A protein surface that mixes nonpolar side chains, charged groups and the exposed edge of a β-strand sets a binder several tasks at once: covering hydrocarbon, accommodating charge and supplying partners for backbone hydrogen bonds. Here that surface belongs to a universal stress protein from Actinokineospora, and the binder is an antibody Fv. All complexes are computer models, and every binding outcome is a prediction drawn from them rather than a measurement.

Target sequence: MKDGLAVIVVGVDGSQASLNAFAWSAGMARRENARLVLVYVEPLANPAYWTGVGVAGAREAAVAYVDELHLDGTRYLDPIGVPWEVVHISGDPARGIEAAAEQVGADCIVVGRSRHGRVTRNLISDAARPVVVVP

Starting antibody: VH: EVQLVQSGAEVKKPGESLKISCKGSGYLFRYRNIGWVRQMPGKGLEWMGIIEVRNSKTRYSPSFQGQVTISADKSISTAYLQWSSLKASDTAMYYCARAQPIGWIFDFWGQGTLVTVSS VL: DIVMTQSPDSLAVSLGERATINCKSSQSYLNNNNIKNNVAWYQQKPGQPPKLLIYWASFRASGVPDRFSGSGSGTDFTLTISSLQAEDVAVYYCQQSNRDSVTFGQGTKVEIK

Predicted structure:
Amino acid sequence: MKDGLAVIVVGVDGSQASLNAFAWSAGMARRENARLVLVYVEPLANPAYWTGVGVAGAREAAVAYVDELHLDGTRYLDPIGVPWEVVHISGDPARGIEAAAEQVGADCIVVGRSRHGRVTRNLISDAARPVVVVP
Amino acid sequence: EVQLVQSGAEVKKPGESLKISCKGSGYLFRYRNIGWVRQMPGKGLEWMGIIEVRNSKTRYSPSFQGQVTISADKSISTAYLQWSSLKASDTAMYYCARAQPIGWIFDFWGQGTLVTVSS
Amino acid sequence: DIVMTQSPDSLAVSLGERATINCKSSQSYLNNNNIKNNVAWYQQKPGQPPKLLIYWASFRASGVPDRFSGSGSGTDFTLTISSLQAEDVAVYYCQQSNRDSVTFGQGTKVEIK
Repeated sequence: MKDGLAVIVVGVDGSQASLNAFAWSAGMARRENARLVLVYVEPLANPAYWTGVGVAGAREAAVAYVDELHLDGTRYLDPIGVPWEVVHISGDPARGIEAAAEQVGADCIVVGRSRHGRVTRNLISDAARPVVVVP
Repeated sequence: EVQLVQSGAEVKKPGESLKISCKGSGYLFRYRNIGWVRQMPGKGLEWMGIIEVRNSKTRYSPSFQGQVTISADKSISTAYLQWSSLKASDTAMYYCARAQPIGWIFDFWGQGTLVTVSS
Repeated sequence: DIVMTQSPDSLAVSLGERATINCKSSQSYLNNNNIKNNVAWYQQKPGQPPKLLIYWASFRASGVPDRFSGSGSGTDFTLTISSLQAEDVAVYYCQQSNRDSVTFGQGTKVEIK
């Protein structure tokens, strides 16, 4: 286990809970002099991805959200001196967040508490590093 | 819709200069990386280099260092691959491809630009 | 230099049967650069640009059918097509990067037997 935090992964999906996780992790990254990696996992289990009409709309929304994340990094993280990156991947949210954390060598994962808690439970049950759940 | 649209096919003679383009649309161009990949006729894929558009930082494959110049113009969402003096051995298909900042996985590819260099 | 070696160079498989492609990395000194499992697979059909199928060894790209899967770690990686379809006739490339460079395998041509 390393002393302190150098790399923090935060899972984001546009929900209020994930916005809370983003705000918490930005403050921690500033205090720890860490970089923040925003991970958005685009879900693949939606049947609309296979029909064409729904697939196009869902893809456009995902691209727009990733663009919004980049603007958020510029607007909110640049002024406080936190280095940041956005990672956009597809798949299961818990598996994707964990894989992104492995790729970047994250010291911890930060997520918001979801209504059903499935992503949170899956991250905790297979945790290879500290997981912070932000209410 | 994410798209990378490359400039059209080129027929050139040895010794001529060339600059081909790759225009990105449907996303914020400045926040993504653009790589260039060569495919010689009947051959496999060869990575040539990549530009981090946000900071204009380039990285080249050792095989292509000094052979080409990669650049981008953020104001028109366009990346470029440029030769100062073409050789017949530069005859190939050239692809641009968008990469994630981490891992350099190429998730969207341009249609390719065929460059033919012959006397 | 990092070398990615695919096997076999070509593969003929009956419709509905399983196709397996292997990719090995020479990986000298790569663990210093946290390059673990940063392997992608691409499909290239005749006259078309490559298309991303798999990234980070085992993650399926958006829109890619379930019959495509990736596995492996360290230096040995595998692409599997569980039930080959006619539209899967293509050349397949593995790719690895180490934050400084990108290397492609030589390609594997998959045909219908």

Antibody residues are marked HC (heavy chain) or LC (light chain) and numbered sequentially along each chain; unmarked residues belong to the target. The parent sequence is the best design at the time of each round.

The first round combines LC Y55M and LC W56N. Framework residue LC Tyr55 packs against Ile89 and hydrogen-bonds to the Ser90 backbone, while LC Trp56 in CDR-L2 covers Val87, Ile89, Ala99, Ala100 and Gln103. The pair is expected to reduce affinity greatly. No reliable pose emerges, plausibly because methionine cannot replace the hydroxyl and asparagine is too small and polar for this largely nonpolar patch.

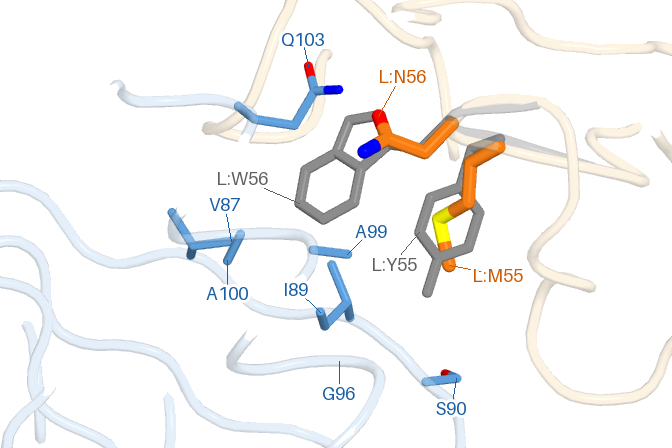
LC Y55M and W56N are overlaid on the parent pose near Val87, Ile89 and Ser90, with old side chains gray, new ones orange and target residues blue. In every panel, a dashed line is a polar contact in that particular model; only those that persist from model to model count as bonds in the text.

Round two makes HC Y31F and HC F108Y. In CDR-H1, HC Tyr31 rests on His70 and Trp84 and hydrogen-bonds to Thr74; in CDR-H3, HC Phe108 has no stable contact. The replacements are predicted to be beneficial and enter the parent sequence. HC Phe31 keeps the ring packing without the hydrogen bond, and HC Tyr108 gains a hydrogen bond to Arg59. A hydroxyl may be more useful at the second site, although neither replacement is tested alone.

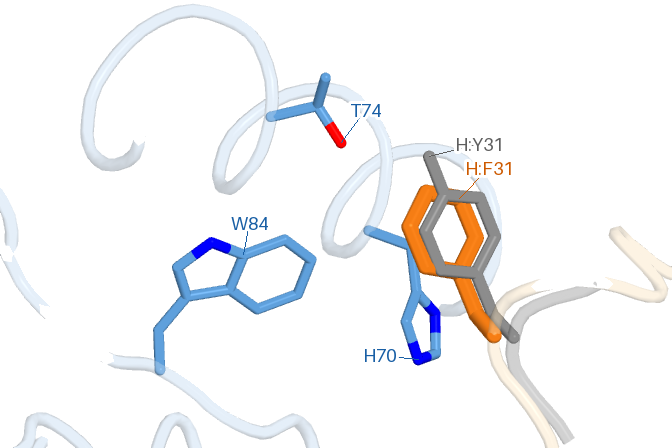
HC Y31F is shown with His70, Thr74 and Trp84.

Next come HC N33W and LC N37H, both in CDR1 loops. HC Asn33 makes no steady contact, and LC Asn37 only grazes Gln103. This pair is expected to enhance affinity and is carried forward. The new residues engage the target no more than the old, while HC Ile102 gains packing on Val87 and HC Arg54 loses it on Trp84. These contacts do not readily explain the result.

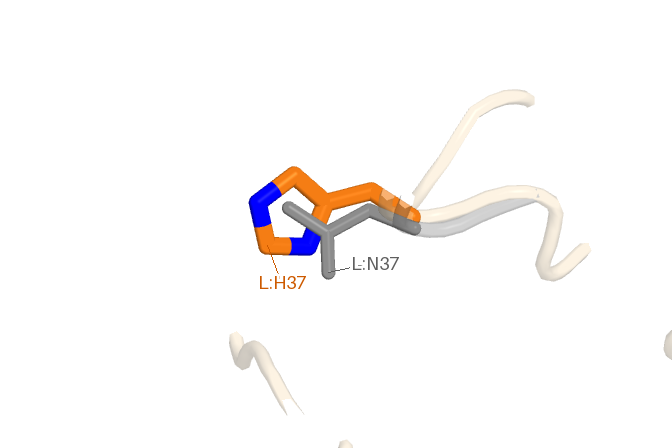
LC N37H is shown, with no target residue near enough to draw.

Round four pairs LC W56I, at the tryptophan spanning Val87 to Gln103, with LC S58W, at a serine hydrogen-bonded to Arg95. The predicted effect is deleterious. LC Ile56 retains only Ile89 and Gln103, and LC Trp58 merely brushes Arg95, though LC Phe59 now reaches Ile89. Hydrophobicity alone seems a poor substitute for the breadth of an indole, and the lost hydrogen bond may add to the cost.

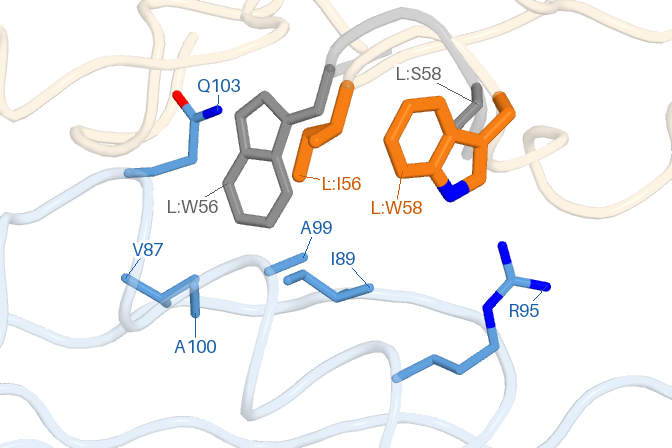
LC W56I and S58W appear with Val87, Ile89, Arg95, Ala99, Ala100 and Gln103.

HC Y27N and LC N38T follow. HC Tyr27 lightly touches Val63 and Asp67, and LC Asn38 lightly touches Gln103. A large reduction in affinity is expected, and the model finds no dependable pose. Such faint contacts cannot account for this; either residue may help shape its CDR1 loop.

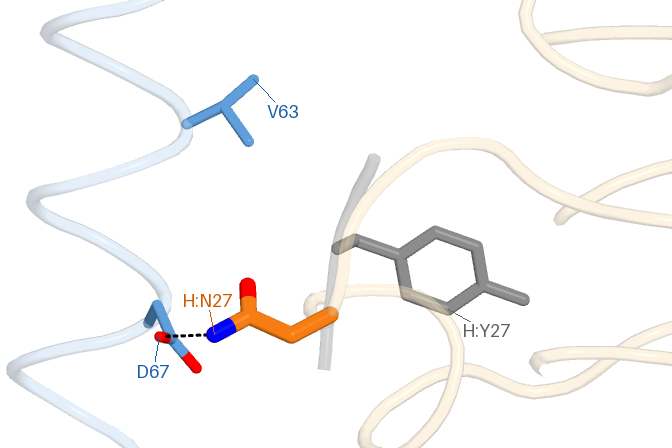
HC Y27N is shown beside Val63 and Asp67.

In round six, HC F31Q replaces the ring that now packs on His70, Leu71 and Trp84, and HC R54D replaces a CDR-H2 arginine salt-bridged to Asp78. Together they are predicted to be strongly deleterious. The pose becomes uncertain, probably because aromatic packing is surrendered while a carboxylate is placed near another carboxylate.

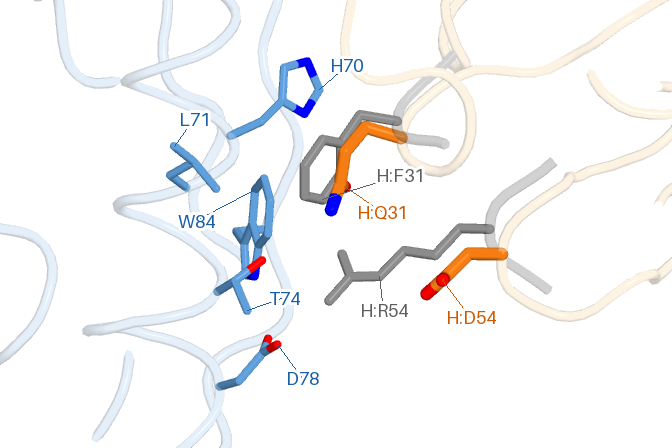
HC F31Q and R54D are drawn with His70, Leu71, Asp78 and Trp84.

Round seven tries HC R32M and LC N38S. HC Arg32 forms a salt bridge with Asp67, and LC Asn38 sits at the edge of Gln103. The pair is predicted to be neutral, so the parent sequence stands. HC Met32 skims His70, and LC Ser38 still skims Gln103. The salt bridge appears dispensable, perhaps because desolvating its charges offsets their attraction.

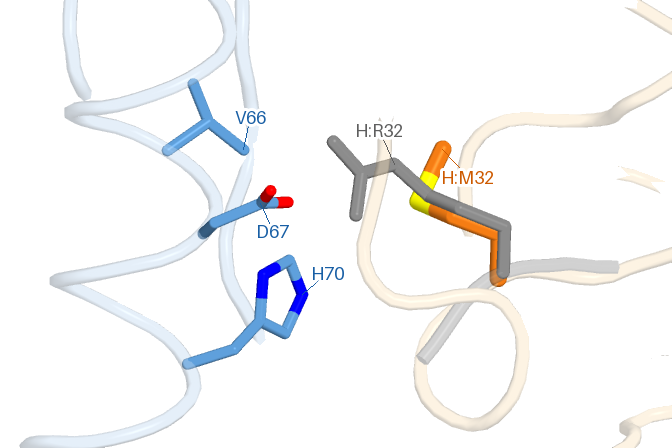
HC R32M is shown with Val66, Asp67 and His70.

LC Y55K and LC W56M then replace the tyrosine on Ile89 and Ser90 and the tryptophan between strand and helix. Affinity is expected to fall. LC Lys55 packs on Ile89 and bonds to the His88 backbone, while LC Met56 covers only Ile89 and Ala99. LC Asn38 gains packing on Gln103 and LC Arg99 a salt bridge to Glu85, but HC Phe31 loses Trp84. The added contacts apparently cannot repay the lost aromatic surface.

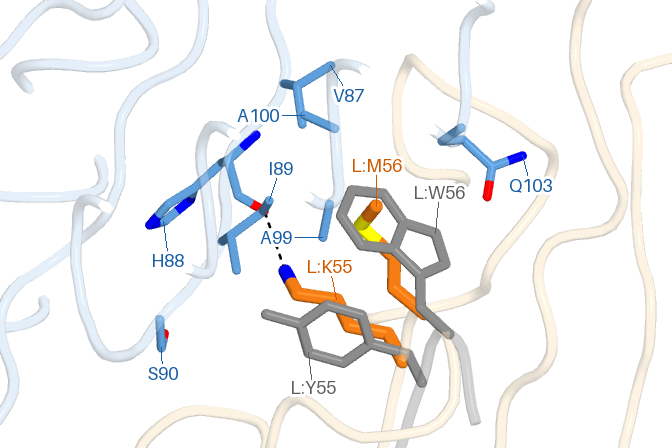
LC Y55K and W56M appear with Val87, His88, Ile89, Ser90 and Ala99.

Round nine introduces HC F31L and LC F59G. The HC phenylalanine lies on His70, Leu71 and Trp84, and the LC phenylalanine on Arg95, Gly96 and Ala99. The prediction is strongly deleterious. The antibody adopts a different pose, in which HC Leu31 has no steady contact and LC Gly59 scarcely meets Arg95. Removing a ring from each chain probably leaves too little to hold the original orientation.

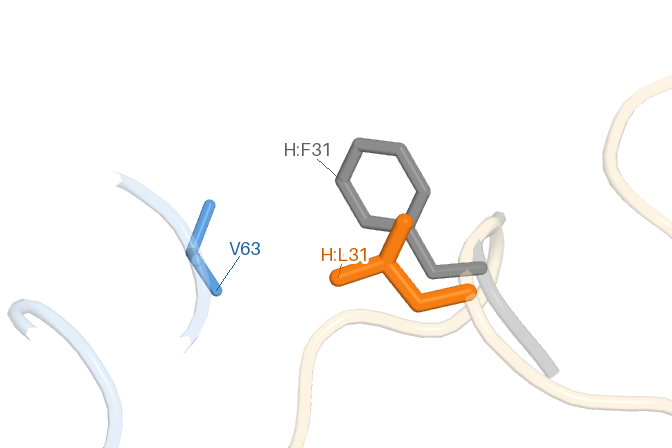
HC F31L is shown near Val63, with the parent antibody overlaid on the variant's pose.

HC Q100S and HC I102T alter CDR-H3. HC Gln100 packs on His88 and hydrogen-bonds to its backbone, and HC Ile102 packs on Val87 and Val104. These replacements are expected to reduce affinity. HC Ser100 has no stable contact, HC Thr102 only grazes Val87, and HC Phe31 loses Trp84. Serine is probably too short to reach the strand, and threonine too small and polar for the valines.

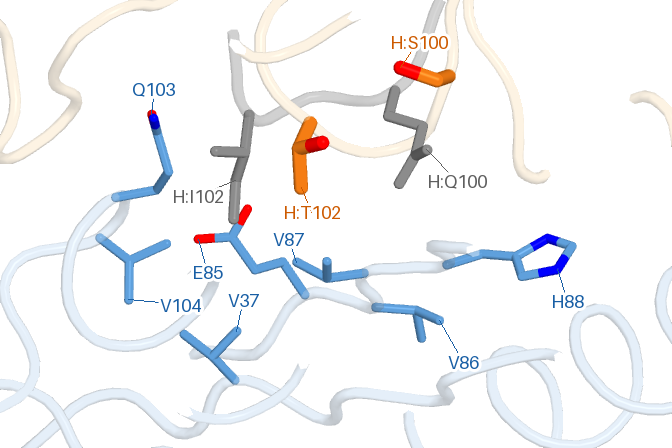
HC Q100S and I102T are drawn with Val87, His88 and Val104.

Round eleven combines LC I35L and LC S62D. LC Ile35 is in marginal contact with Glu102 and Gln103, while LC Ser62 packs on Arg59. Predicted affinity drops sharply. LC Leu35 packs on Glu102 and Gln103, but the pose shifts, with LC Asp62 meeting Pro47 and the Leu44 backbone. The hydrogen bonds from HC Gln100 to His88 and LC Ser58 to Arg95 disappear. An aspartate offered to an arginine need not pair with it, and the displacement seems to cost more than it gains.

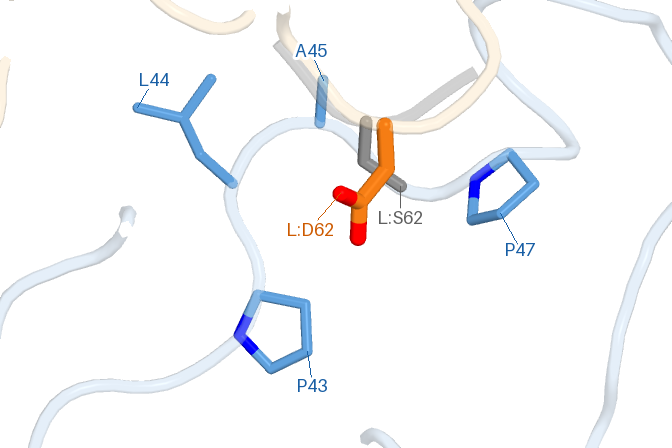
LC S62D is shown near Leu44 and Pro47, with the parent antibody overlaid on the variant's pose.

In round twelve, HC R32S removes the arginine paired with Asp67, and HC P101S replaces a proline that just touches Glu85 and Val86. The combination is expected to enhance affinity and becomes the parent sequence. HC Ser32 has no steady contact, whereas HC Ser101 hydrogen-bonds to Glu85. That bond, which proline cannot donate, is a plausible source of the gain, though the replacements are not separated.

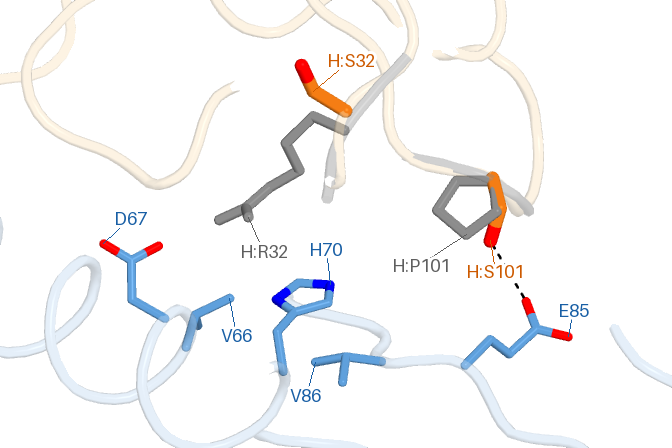
HC R32S and P101S appear with Asp67, His70, Glu85 and Val86.

HC L28G and LC Y55W come next. HC Leu28 packs on Asp67 and Leu71 and bonds to Asp67 through its own backbone; LC Tyr55 engages Ile89 and Ser90. The pair is predicted to be highly deleterious. HC Gly28 keeps only the backbone bond, and LC Trp55 packs on His88 and Ile89 without bonding to Ser90. Lost helix packing, a looser loop and the missing hydroxyl could all contribute.

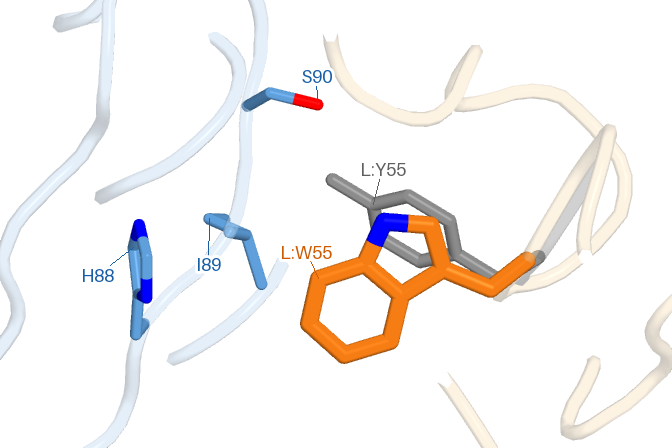
LC Y55W is shown with His88, Ile89 and Ser90.

Round fourteen makes LC W56Y and LC F59R, at the rings that jointly cover Val87, Ile89 and the helical face from Arg95 to Gln103. A severe loss of affinity is expected. No trustworthy pose results. Tyrosine offers less surface than tryptophan, and the new arginine may be repelled by Arg95.

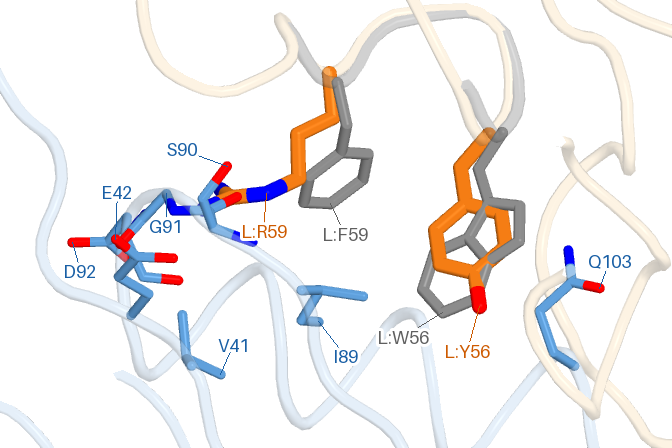
LC W56Y and F59R are overlaid on the parent pose near Ile89, Ser90, Asp92 and Gln103.

Round fifteen pairs HC L28E, at the leucine on Asp67 and Leu71, with LC N34Y, at a CDR-L1 asparagine packed on Gly105. The replacements are predicted to be deleterious. HC Glu28 keeps its Asp67 contacts but loses Leu71 and brings like charges together, while LC Tyr34 only brushes Gln103. Repulsion and poorer packing are the likely causes.

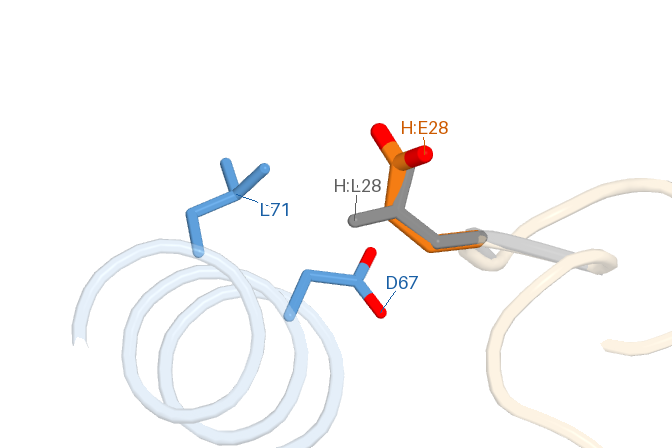
HC L28E is drawn with Asp67 and Leu71.

The best design is that of round twelve, carrying HC Y31F, R32S, N33W, P101S and F108Y with LC N37H. Its interface is modeled with confidence, and its predicted affinity is far above that of the starting antibody.

Final antibody: VH: EVQLVQSGAEVKKPGESLKISCKGSGYLFRFSWIGWVRQMPGKGLEWMGIIEVRNSKTRYSPSFQGQVTISADKSISTAYLQWSSLKASDTAMYYCARAQSIGWIFDYWGQGTLVTVSS VL: DIVMTQSPDSLAVSLGERATINCKSSQSYLNNNNIKHNVAWYQQKPGQPPKLLIYWASFRASGVPDRFSGSGSGTDFTLTISSLQAEDVAVYYCQQSNRDSVTFGQGTKVEIK

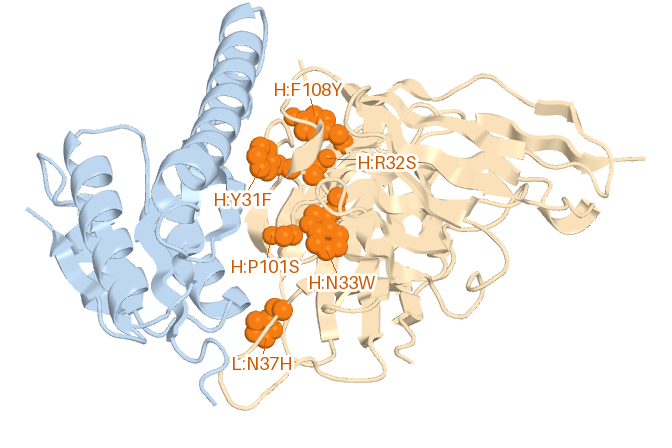
The final complex shows the target in pale blue and the antibody in pale orange, with side chains that differ from the start as orange spheres.

The predictions favor broad aromatic coverage of the groove between Val87 and Ile89 and the neighboring helix, supplied by LC Trp56 and Phe59, with LC Tyr55 adding a hydroxyl for the Ser90 backbone. Nonpolar side chains suit the other packing sites: HC Phe31 on His70 and Trp84, HC Leu28 on Leu71, and HC Ile102 on Val87 and Val104. Polar partners are best served by uncharged groups of the right reach, namely HC Gln100 for the His88 backbone, HC Ser101 for Glu85, and HC Tyr108 and LC Ser62 for Arg59. A salt bridge to Asp67 appears unnecessary.

The models disfavor shrinking the packing residues, placing acids near Asp67 or Asp78, placing a base near Arg95, and assuming that a lightly touching residue such as HC Tyr27 is free to change. Because every round alters two positions, these preferences are firmer for the combinations than for any single replacement.